Biochemist: The target is a DUF1488 domain-containing protein from Cohaesibacter: MGLVFPNQTCNVDEDTGIIRFSGYDGLMEIRFSMTFETLDHLMKAHDEERQPHRQAFENLRSRIQNAAMRAYSRTRKSFYRLGLDSNF

The starting nanobody, numbered sequentially rather than by an antibody scheme, is: EVQLLESGGGEVQPGGSLRLSCAASGFTLGYAAMSWYRQAPGKQREWVSTIYYSGRTRYAESVKGRFTISRDNAKNTLYLQMSSLRAEDTAVYYCAKMSNRFYVSDSEDPVVDYWGQGTLVTVKP

Modelled complex:
Amino acid sequence: MGLVFPNQTCNVDEDTGIIRFSGYDGLMEIRFSMTFETLDHLMKAHDEERQPHRQAFENLRSRIQNAAMRAYSRTRKSFYRLGLDSNF
Amino acid sequence: EVQLLESGGGEVQPGGSLRLSCAASGFTLGYAAMSWYRQAPGKQREWVSTIYYSGRTRYAESVKGRFTISRDNAKNTLYLQMSSLRAEDTAVYYCAKMSNRFYVSDSEDPVVDYWGQGTLVTVKP
Repeated sequence: MGLVFPNQTCNVDEDTGIIRFSGYDGLMEIRFSMTFETLDHLMKAHDEERQPHRQAFENLRSRIQNAAMRAYSRTRKSFYRLGLDSNF
Repeated sequence: EVQLLESGGGEVQPGGSLRLSCAASGFTLGYAAMSWYRQAPGKQREWVSTIYYSGRTRYAESVKGRFTISRDNAKNTLYLQMSSLRAEDTAVYYCAKMSNRFYVSDSEDPVVDYWGQGTLVTVKP
């Protein structure tokens, strides 16, 4: 298991309500996305104050990245959708 | 379970107006990109309009300036206000919940997750 997140960047698409980020397994980019709906559920579940989605992602980054690592370890793909059914 | 129930179709004279409604259940409409499609007899189903999460709207060129997509998130309902109707607007109109499939590349076409049953709009000759 070699998935790492060397960058703290994310792409927040305010128009479509989607957040995208990447991790790396060696030189291979592994792409992840989640919806604002999923992020809002995560904020409520962890008593985060209502805030812009970029800030919420940053505050919950460790949980989101851990869920991404679990998804990658379970099923090896190059693209993942983290949804309401993801373990955060 | 996701359900989309269209209403408001009927017969109308050329130049007339109709307002279509689509009552949604099983999901929160305001988080989704929602669209209207239509299918005239003997033709392929074609895209009419989309409203995105942000509230931004897009329209097919054939209806721009005549149709207005909107939503009421409190009522979980999508609307299509149609005006200046023409014979070529005669079709079955479908409400569509667009897929949350992630836009991995700019070239990916939109995918529909769920379709409504449709409501018939007939513009009399």

Where do they meet?

Structural biologist: CDR1 lies against the target's helical Phe36, Glu37 and Asp40, CDR2 against the loop around Asp15, and CDR3 across strands bearing Ile18, Arg20, Thr35 and Phe79. All structures and outcomes here are computed, not measured. Each round alters the template, the best nanobody so far; swapped residues are the binder's, and their partners the target's.

Biochemist: How do Tyr53Ala and Asn100Tyr fare?

Structural biologist: In CDR2, Tyr53 pairs backbones with Asp15 and rests against Thr16, Gly17 and Phe36; in CDR3, Asn100 touches Thr35. The pair underperforms in silico and cannot be placed reliably. Lost ring packing may contribute.

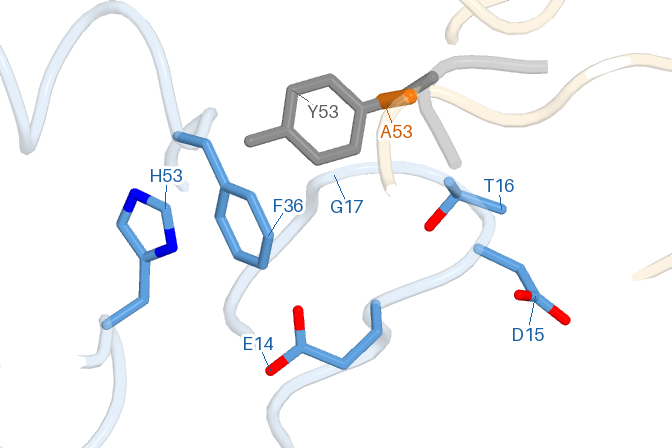
Tyr53Ala near target Asp15, Thr16 and Phe36, with the old side chain gray, the new orange and target residues blue. Each close-up shows one of several predicted models, with close polar atoms joined by dashes; the text follows the consensus of the predictions, so the two can differ.

Biochemist: What about Ser54Arg, Asn100Met and Phe102Glu?

Structural biologist: Ser54 hydrogen-bonds to Asp15, Asn100 meets Thr35, and Phe102 leans on Phe79. The predicted loss is large, with no dependable pose. Arginine may be too bulky for serine's place.

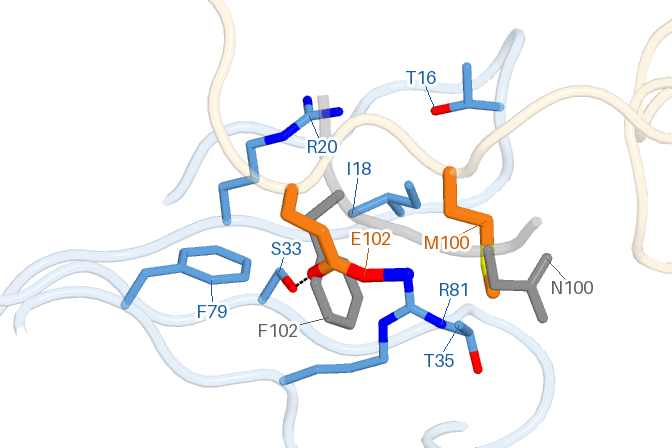
Phe102Glu and Asn100Met near target Thr35 and Phe79.

Biochemist: And Tyr31Phe with Ala33Phe, in CDR1?

Structural biologist: Tyr31 lies against Phe36, Glu37 and Asp40, hydrogen-bonding to the last; Ala33 has no stable partner. The calculation strongly disfavors this and leaves the pose uncertain. The missing hydroxyl or the added bulk could be responsible.

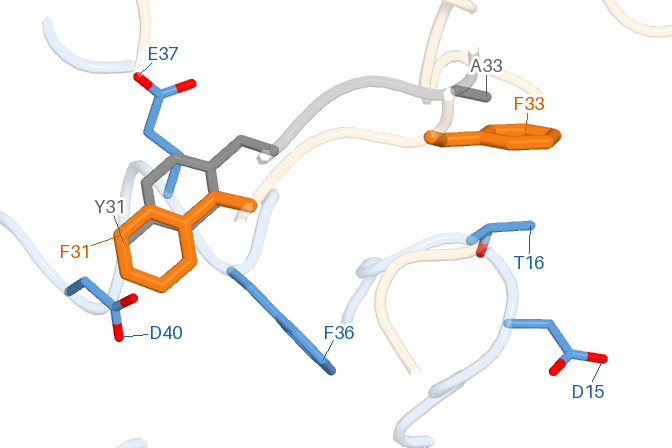
Tyr31Phe and Ala33Phe near target Phe36 and Asp40.

Biochemist: Ser54Arg with Val104Arg?

Structural biologist: Ser54 holds Asp15, while Val104 grazes Arg31. This variant is predicted to bind much more weakly, with no clear placement. Crowding at Asp15 and repulsion from Arg31 are both plausible.

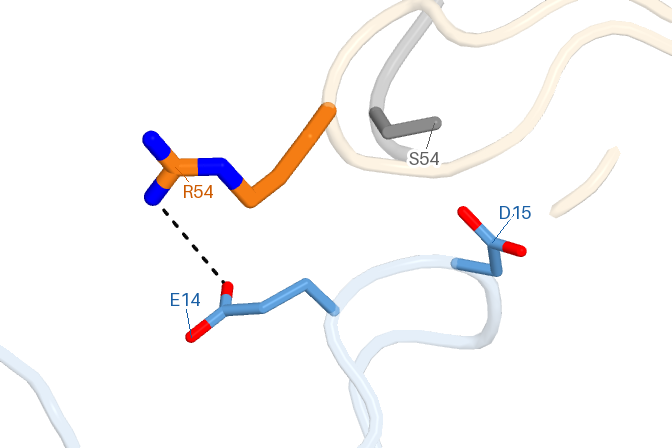
Ser54Arg beside target Glu14 and Asp15.

Biochemist: What happens with Arg56Tyr and Phe102Ile?

Structural biologist: Arg56 forms a salt bridge with Asp15, and Phe102 contacts Phe79. The swaps are expected to hurt considerably. The geometry is unresolved, but tyrosine cannot supply that charge pairing, which may matter.

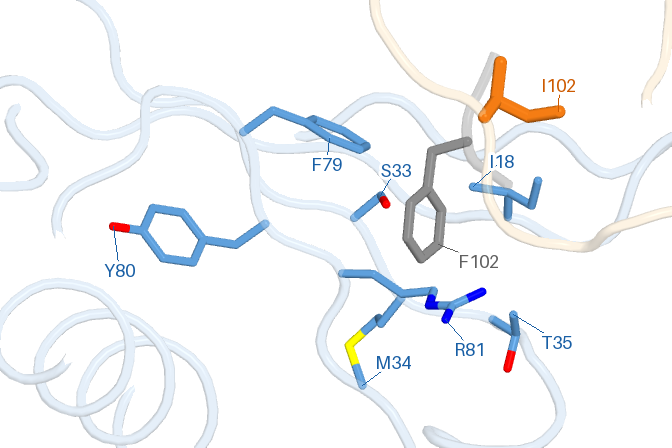
Phe102Ile overlaid on the template's pose, near target Phe79.

Biochemist: Next, Tyr31Phe, Tyr53Phe and Tyr103Val?

Structural biologist: Tyr31 bonds to Asp40, Tyr53 covers Thr16 and Gly17, and Tyr103 touches Ile18, with a backbone hydrogen bond to Arg20. The trio underperforms badly in silico, without a trustworthy pose. Two rings survive, so suspicion falls on their hydroxyls or the ring lost at 103.

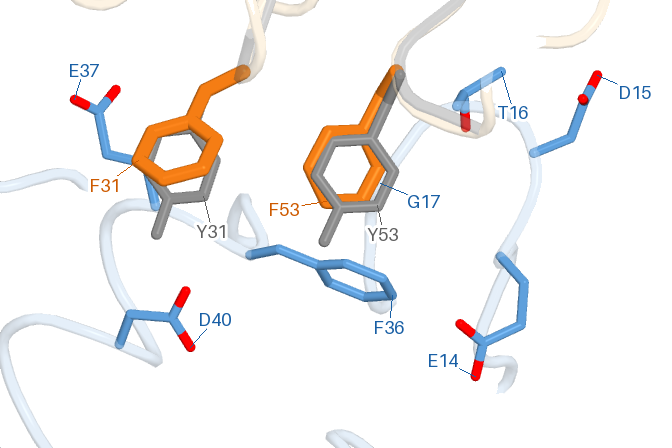
Tyr53Phe and Tyr31Phe overlaid on the template's pose, near target Asp15, Phe36 and Asp40.

Biochemist: How about Tyr53His and Asn100Gln?

Structural biologist: Tyr53 spans the Asp15 loop and Phe36; Asn100 adjoins Thr35. This is a predicted loss, and the placement is doubtful. Histidine's smaller, more polar ring may fill that space less well.

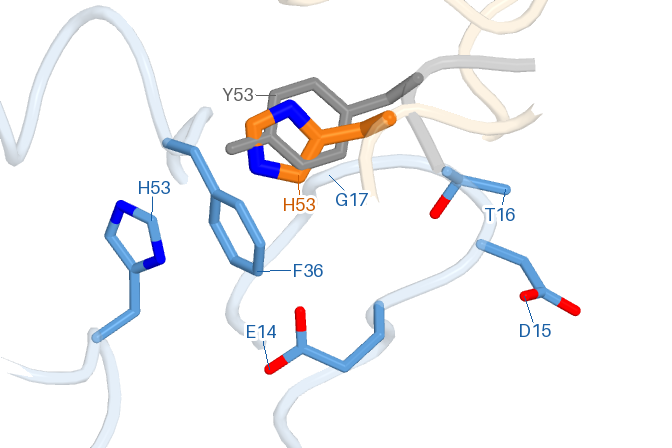
Tyr53His near target Thr16, Gly17 and Phe36.

Biochemist: Tyr31Leu, Ala33Ser and Tyr103Arg?

Structural biologist: Tyr31 sits on the target helix, Ala33 lacks a regular contact, and Tyr103 meets Ile18 and Arg20. The set is heavily disfavored by the calculation. No convincing pose emerges, perhaps because two aromatic contacts go at once.

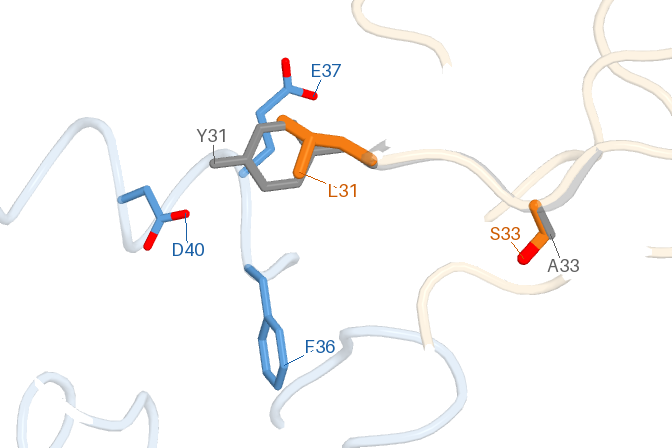
Tyr31Leu and Ala33Ser overlaid on the template's pose, near target Phe36, Glu37 and Asp40.

Biochemist: What of Thr28His, Tyr31Gly and Tyr103Asn?

Structural biologist: Thr28 brushes Glu37, Tyr31 covers the helix, and Tyr103 rests on Ile18. Predicted binding is far weaker, and the arrangement unclear. Glycine leaves no side chain against the helix, one likely cost.

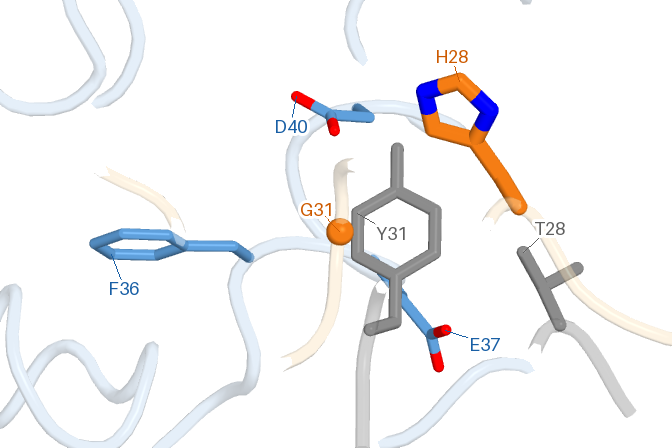
Tyr31Gly and Thr28His near target Glu37 and Asp40.

Biochemist: And Tyr31Leu with Arg101Gly?

Structural biologist: Tyr31 hydrogen-bonds to Asp40, whereas Arg101 only just reaches Arg81. A large predicted loss follows, with no settled pose. Tyr31 has more contacts to lose, making it the likelier cause.

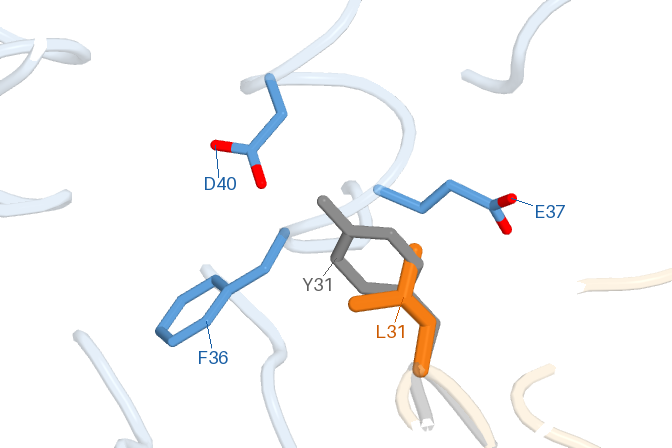
Tyr31Leu overlaid on the template's pose, near target Phe36 and Asp40.

Biochemist: How do Tyr52Lys and Phe102Ser compare?

Structural biologist: Tyr52 lies against Asp15, and Phe102 against Phe79. The result is about level in silico, so the starting design remains the template. Lys52 makes a salt bridge with Asp15, and Ser102 a backbone hydrogen bond to Arg20. These polar contacts may offset the lost aromatic packing.

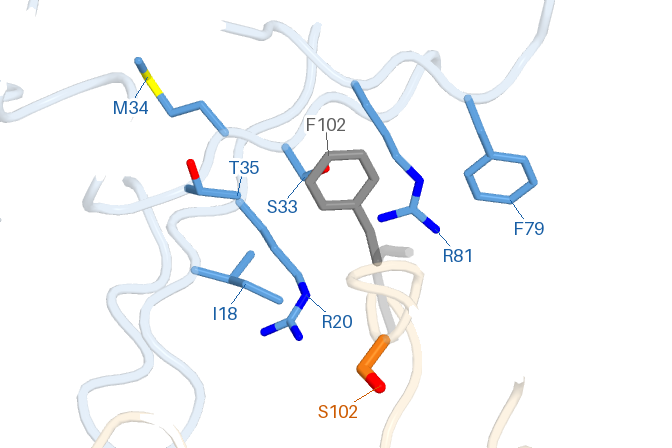
Phe102Ser near target Arg20 and Phe79.

Biochemist: Tyr31Leu with Phe102Leu?

Structural biologist: The rings contact the target helix and Phe79, respectively. The swaps are expected to hurt greatly, and yield no reliable complex. Since position 102 can lose its ring in the previous round, I suspect Tyr31Leu.

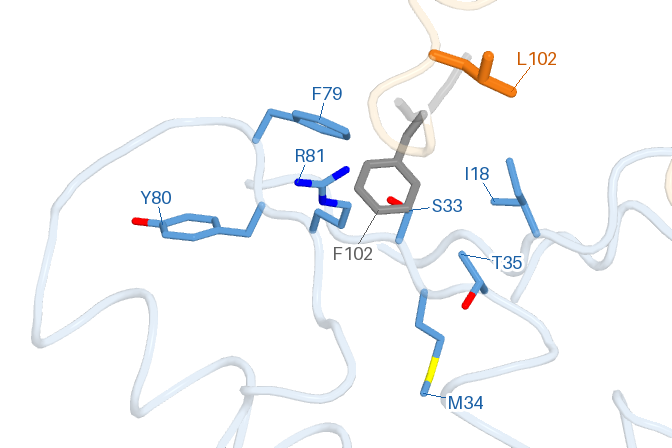
Phe102Leu overlaid on the template's pose, near target Ile18 and Phe79.

Biochemist: What about Met98Asp and Ser105Tyr?

Structural biologist: Neither CDR3 residue contacts the target consistently. The pair outperforms the template in silico and is carried forward. Asp98 still has no stable partner, and Tyr105 merely skims Phe79. Binder Tyr103 gains packing against Arg20, while Asn100 leaves Thr35. These contacts don't readily explain the gain; the loop's shape may shift.

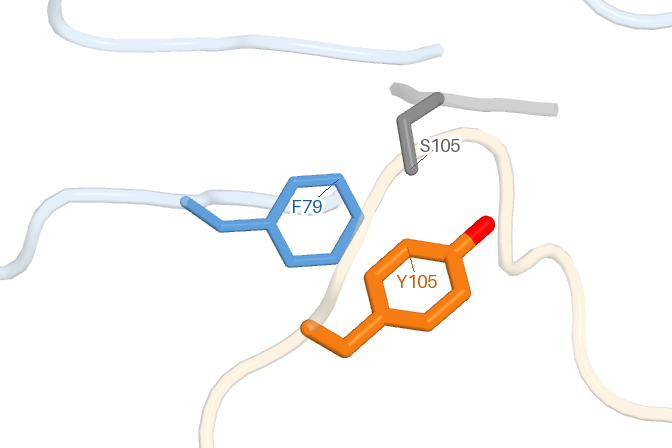
Ser105Tyr near target Phe79, with the old binder overlaid on the new pose.

Biochemist: Then Ala33Ser with Arg101Gly?

Structural biologist: Neither has a lasting contact in this template. The variant is predicted to bind more tightly and becomes the template. Ser33 lightly touches Thr16. Binder Gly101 and Phe102 make backbone hydrogen bonds to Arg20, and Tyr103 bonds to Phe32's backbone, though Ser54 and Arg56 lose some contact with Asp15. Glycine's flexibility may let CDR3 settle against the strands. Both swaps appear earlier alongside Tyr31Leu, which further implicates that change, although the template differs.

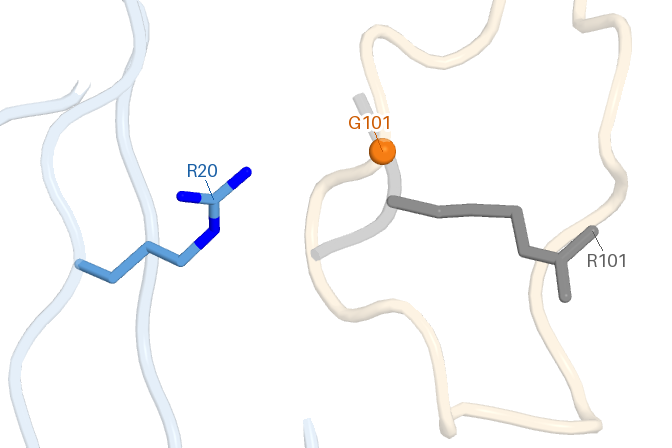
Arg101Gly beside target Arg20.

Biochemist: And Thr28Val with Asp113Leu?

Structural biologist: Thr28 now hydrogen-bonds to Glu37, and Asp113 forms a salt bridge with Arg81. The calculation strongly disfavors the pair, so the template stands. Val28 scarcely reaches Glu37, and Leu113 has no regular partner. Binder Tyr105 gains packing on Phe79, but Phe102 loses its bond to Arg20, and Tyr103 its contacts with Arg31 and Phe32. The two polar links may help position the rest of the interface.

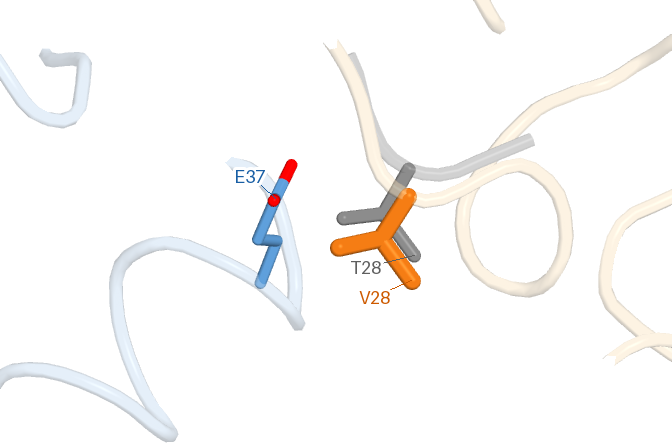
Thr28Val beside target Glu37.

Biochemist: Tyr31His, Tyr53Asp and Arg56Gly?

Structural biologist: Tyr31 engages the helix, Tyr53 the Asp15 loop and Phe36, and Arg56 the charge of Asp15. The predicted loss is large, with no credible pose, and the template stays. Adding an acid while removing a base probably suits this acidic patch poorly.

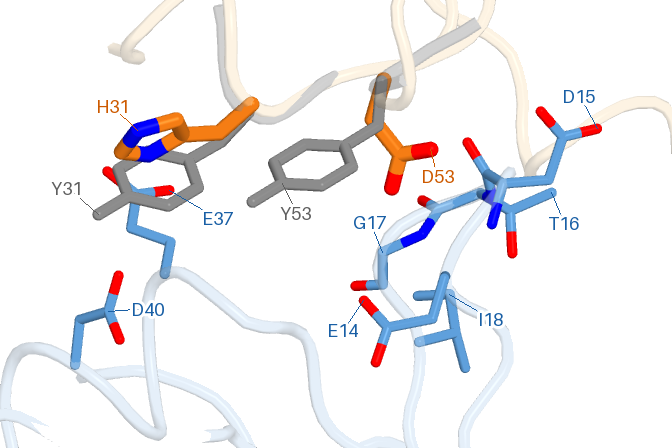
Tyr53Asp and Tyr31His overlaid on the template's pose, near target Glu14, Asp15 and Asp40.

Biochemist: How do Asn100Asp, Val104Asp and Asp109Glu fare?

Structural biologist: Asn100 now touches Ile18 and bonds to Thr16's backbone, Val104 has no stable contact, and Asp109 pairs with Arg81. The set brings a predicted gain and is kept. Asp100 forms a salt bridge with Arg81, lies against Ile18 and Thr35, and makes a backbone hydrogen bond to target Ser33. Asp104 pairs with Arg31, while Glu109 retains Arg81 and reaches Phe79. Binder Phe102 trades its Arg20 hydrogen bond for packing against Arg20, Arg31 and Phe79, as Tyr103 stops packing on those arginines. Charge complementarity is the likely reason, though no single swap can be credited.

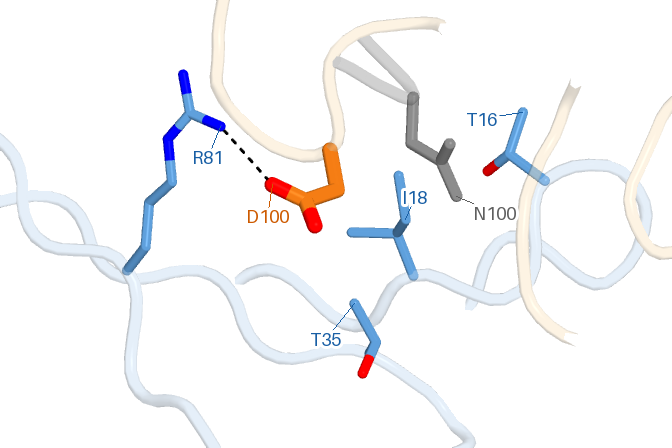
Asn100Asp among target Thr16, Ile18, Thr35 and Arg81.

Biochemist: Which design is best overall?

Structural biologist: That one, carrying Ala33Ser, Met98Asp, Asn100Asp, Arg101Gly, Val104Asp, Ser105Tyr and Asp109Glu. It far outperforms the start in silico, with moderate confidence in its modelled interface. Its sequence is: EVQLLESGGGEVQPGGSLRLSCAASGFTLGYASMSWYRQAPGKQREWVSTIYYSGRTRYAESVKGRFTISRDNAKNTLYLQMSSLRAEDTAVYYCAKDSDGFYDYDSEEPVVDYWGQGTLVTVKP

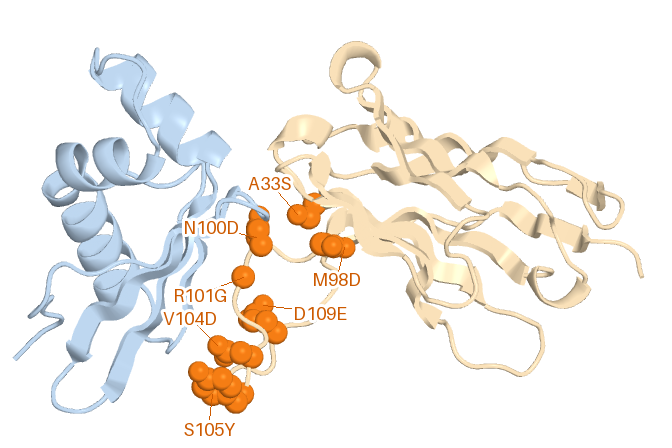
The final complex, with the target pale blue, the binder pale orange and side chains that differ from the start as orange spheres.

Biochemist: So what does this target want from a binder?

Structural biologist: The predictions favor different chemistry on two patches, with the caveat that no swap appears alone. Against the target's acidic helix and loop, they favor binder Tyr31, offering a ring for packing and a hydroxyl for Asp40, along with Tyr53 for packing, Thr28 for Glu37, and small, polar Ser54 and positive Arg56 for Asp15.

Against the arginine-bearing strands, they favor an acidic CDR3: Asp100, Glu109 and Asp113 around target Arg81, and Asp104 and Asp106 at target Arg31. Within that loop, Gly101 offers its backbone to Arg20, and Phe102 lays a ring against Phe79 and its neighbors.

They argue against replacing binder Tyr31 or Tyr53, putting arginine at 54, or trading the polar contacts at 28 and 113 for hydrophobic side chains.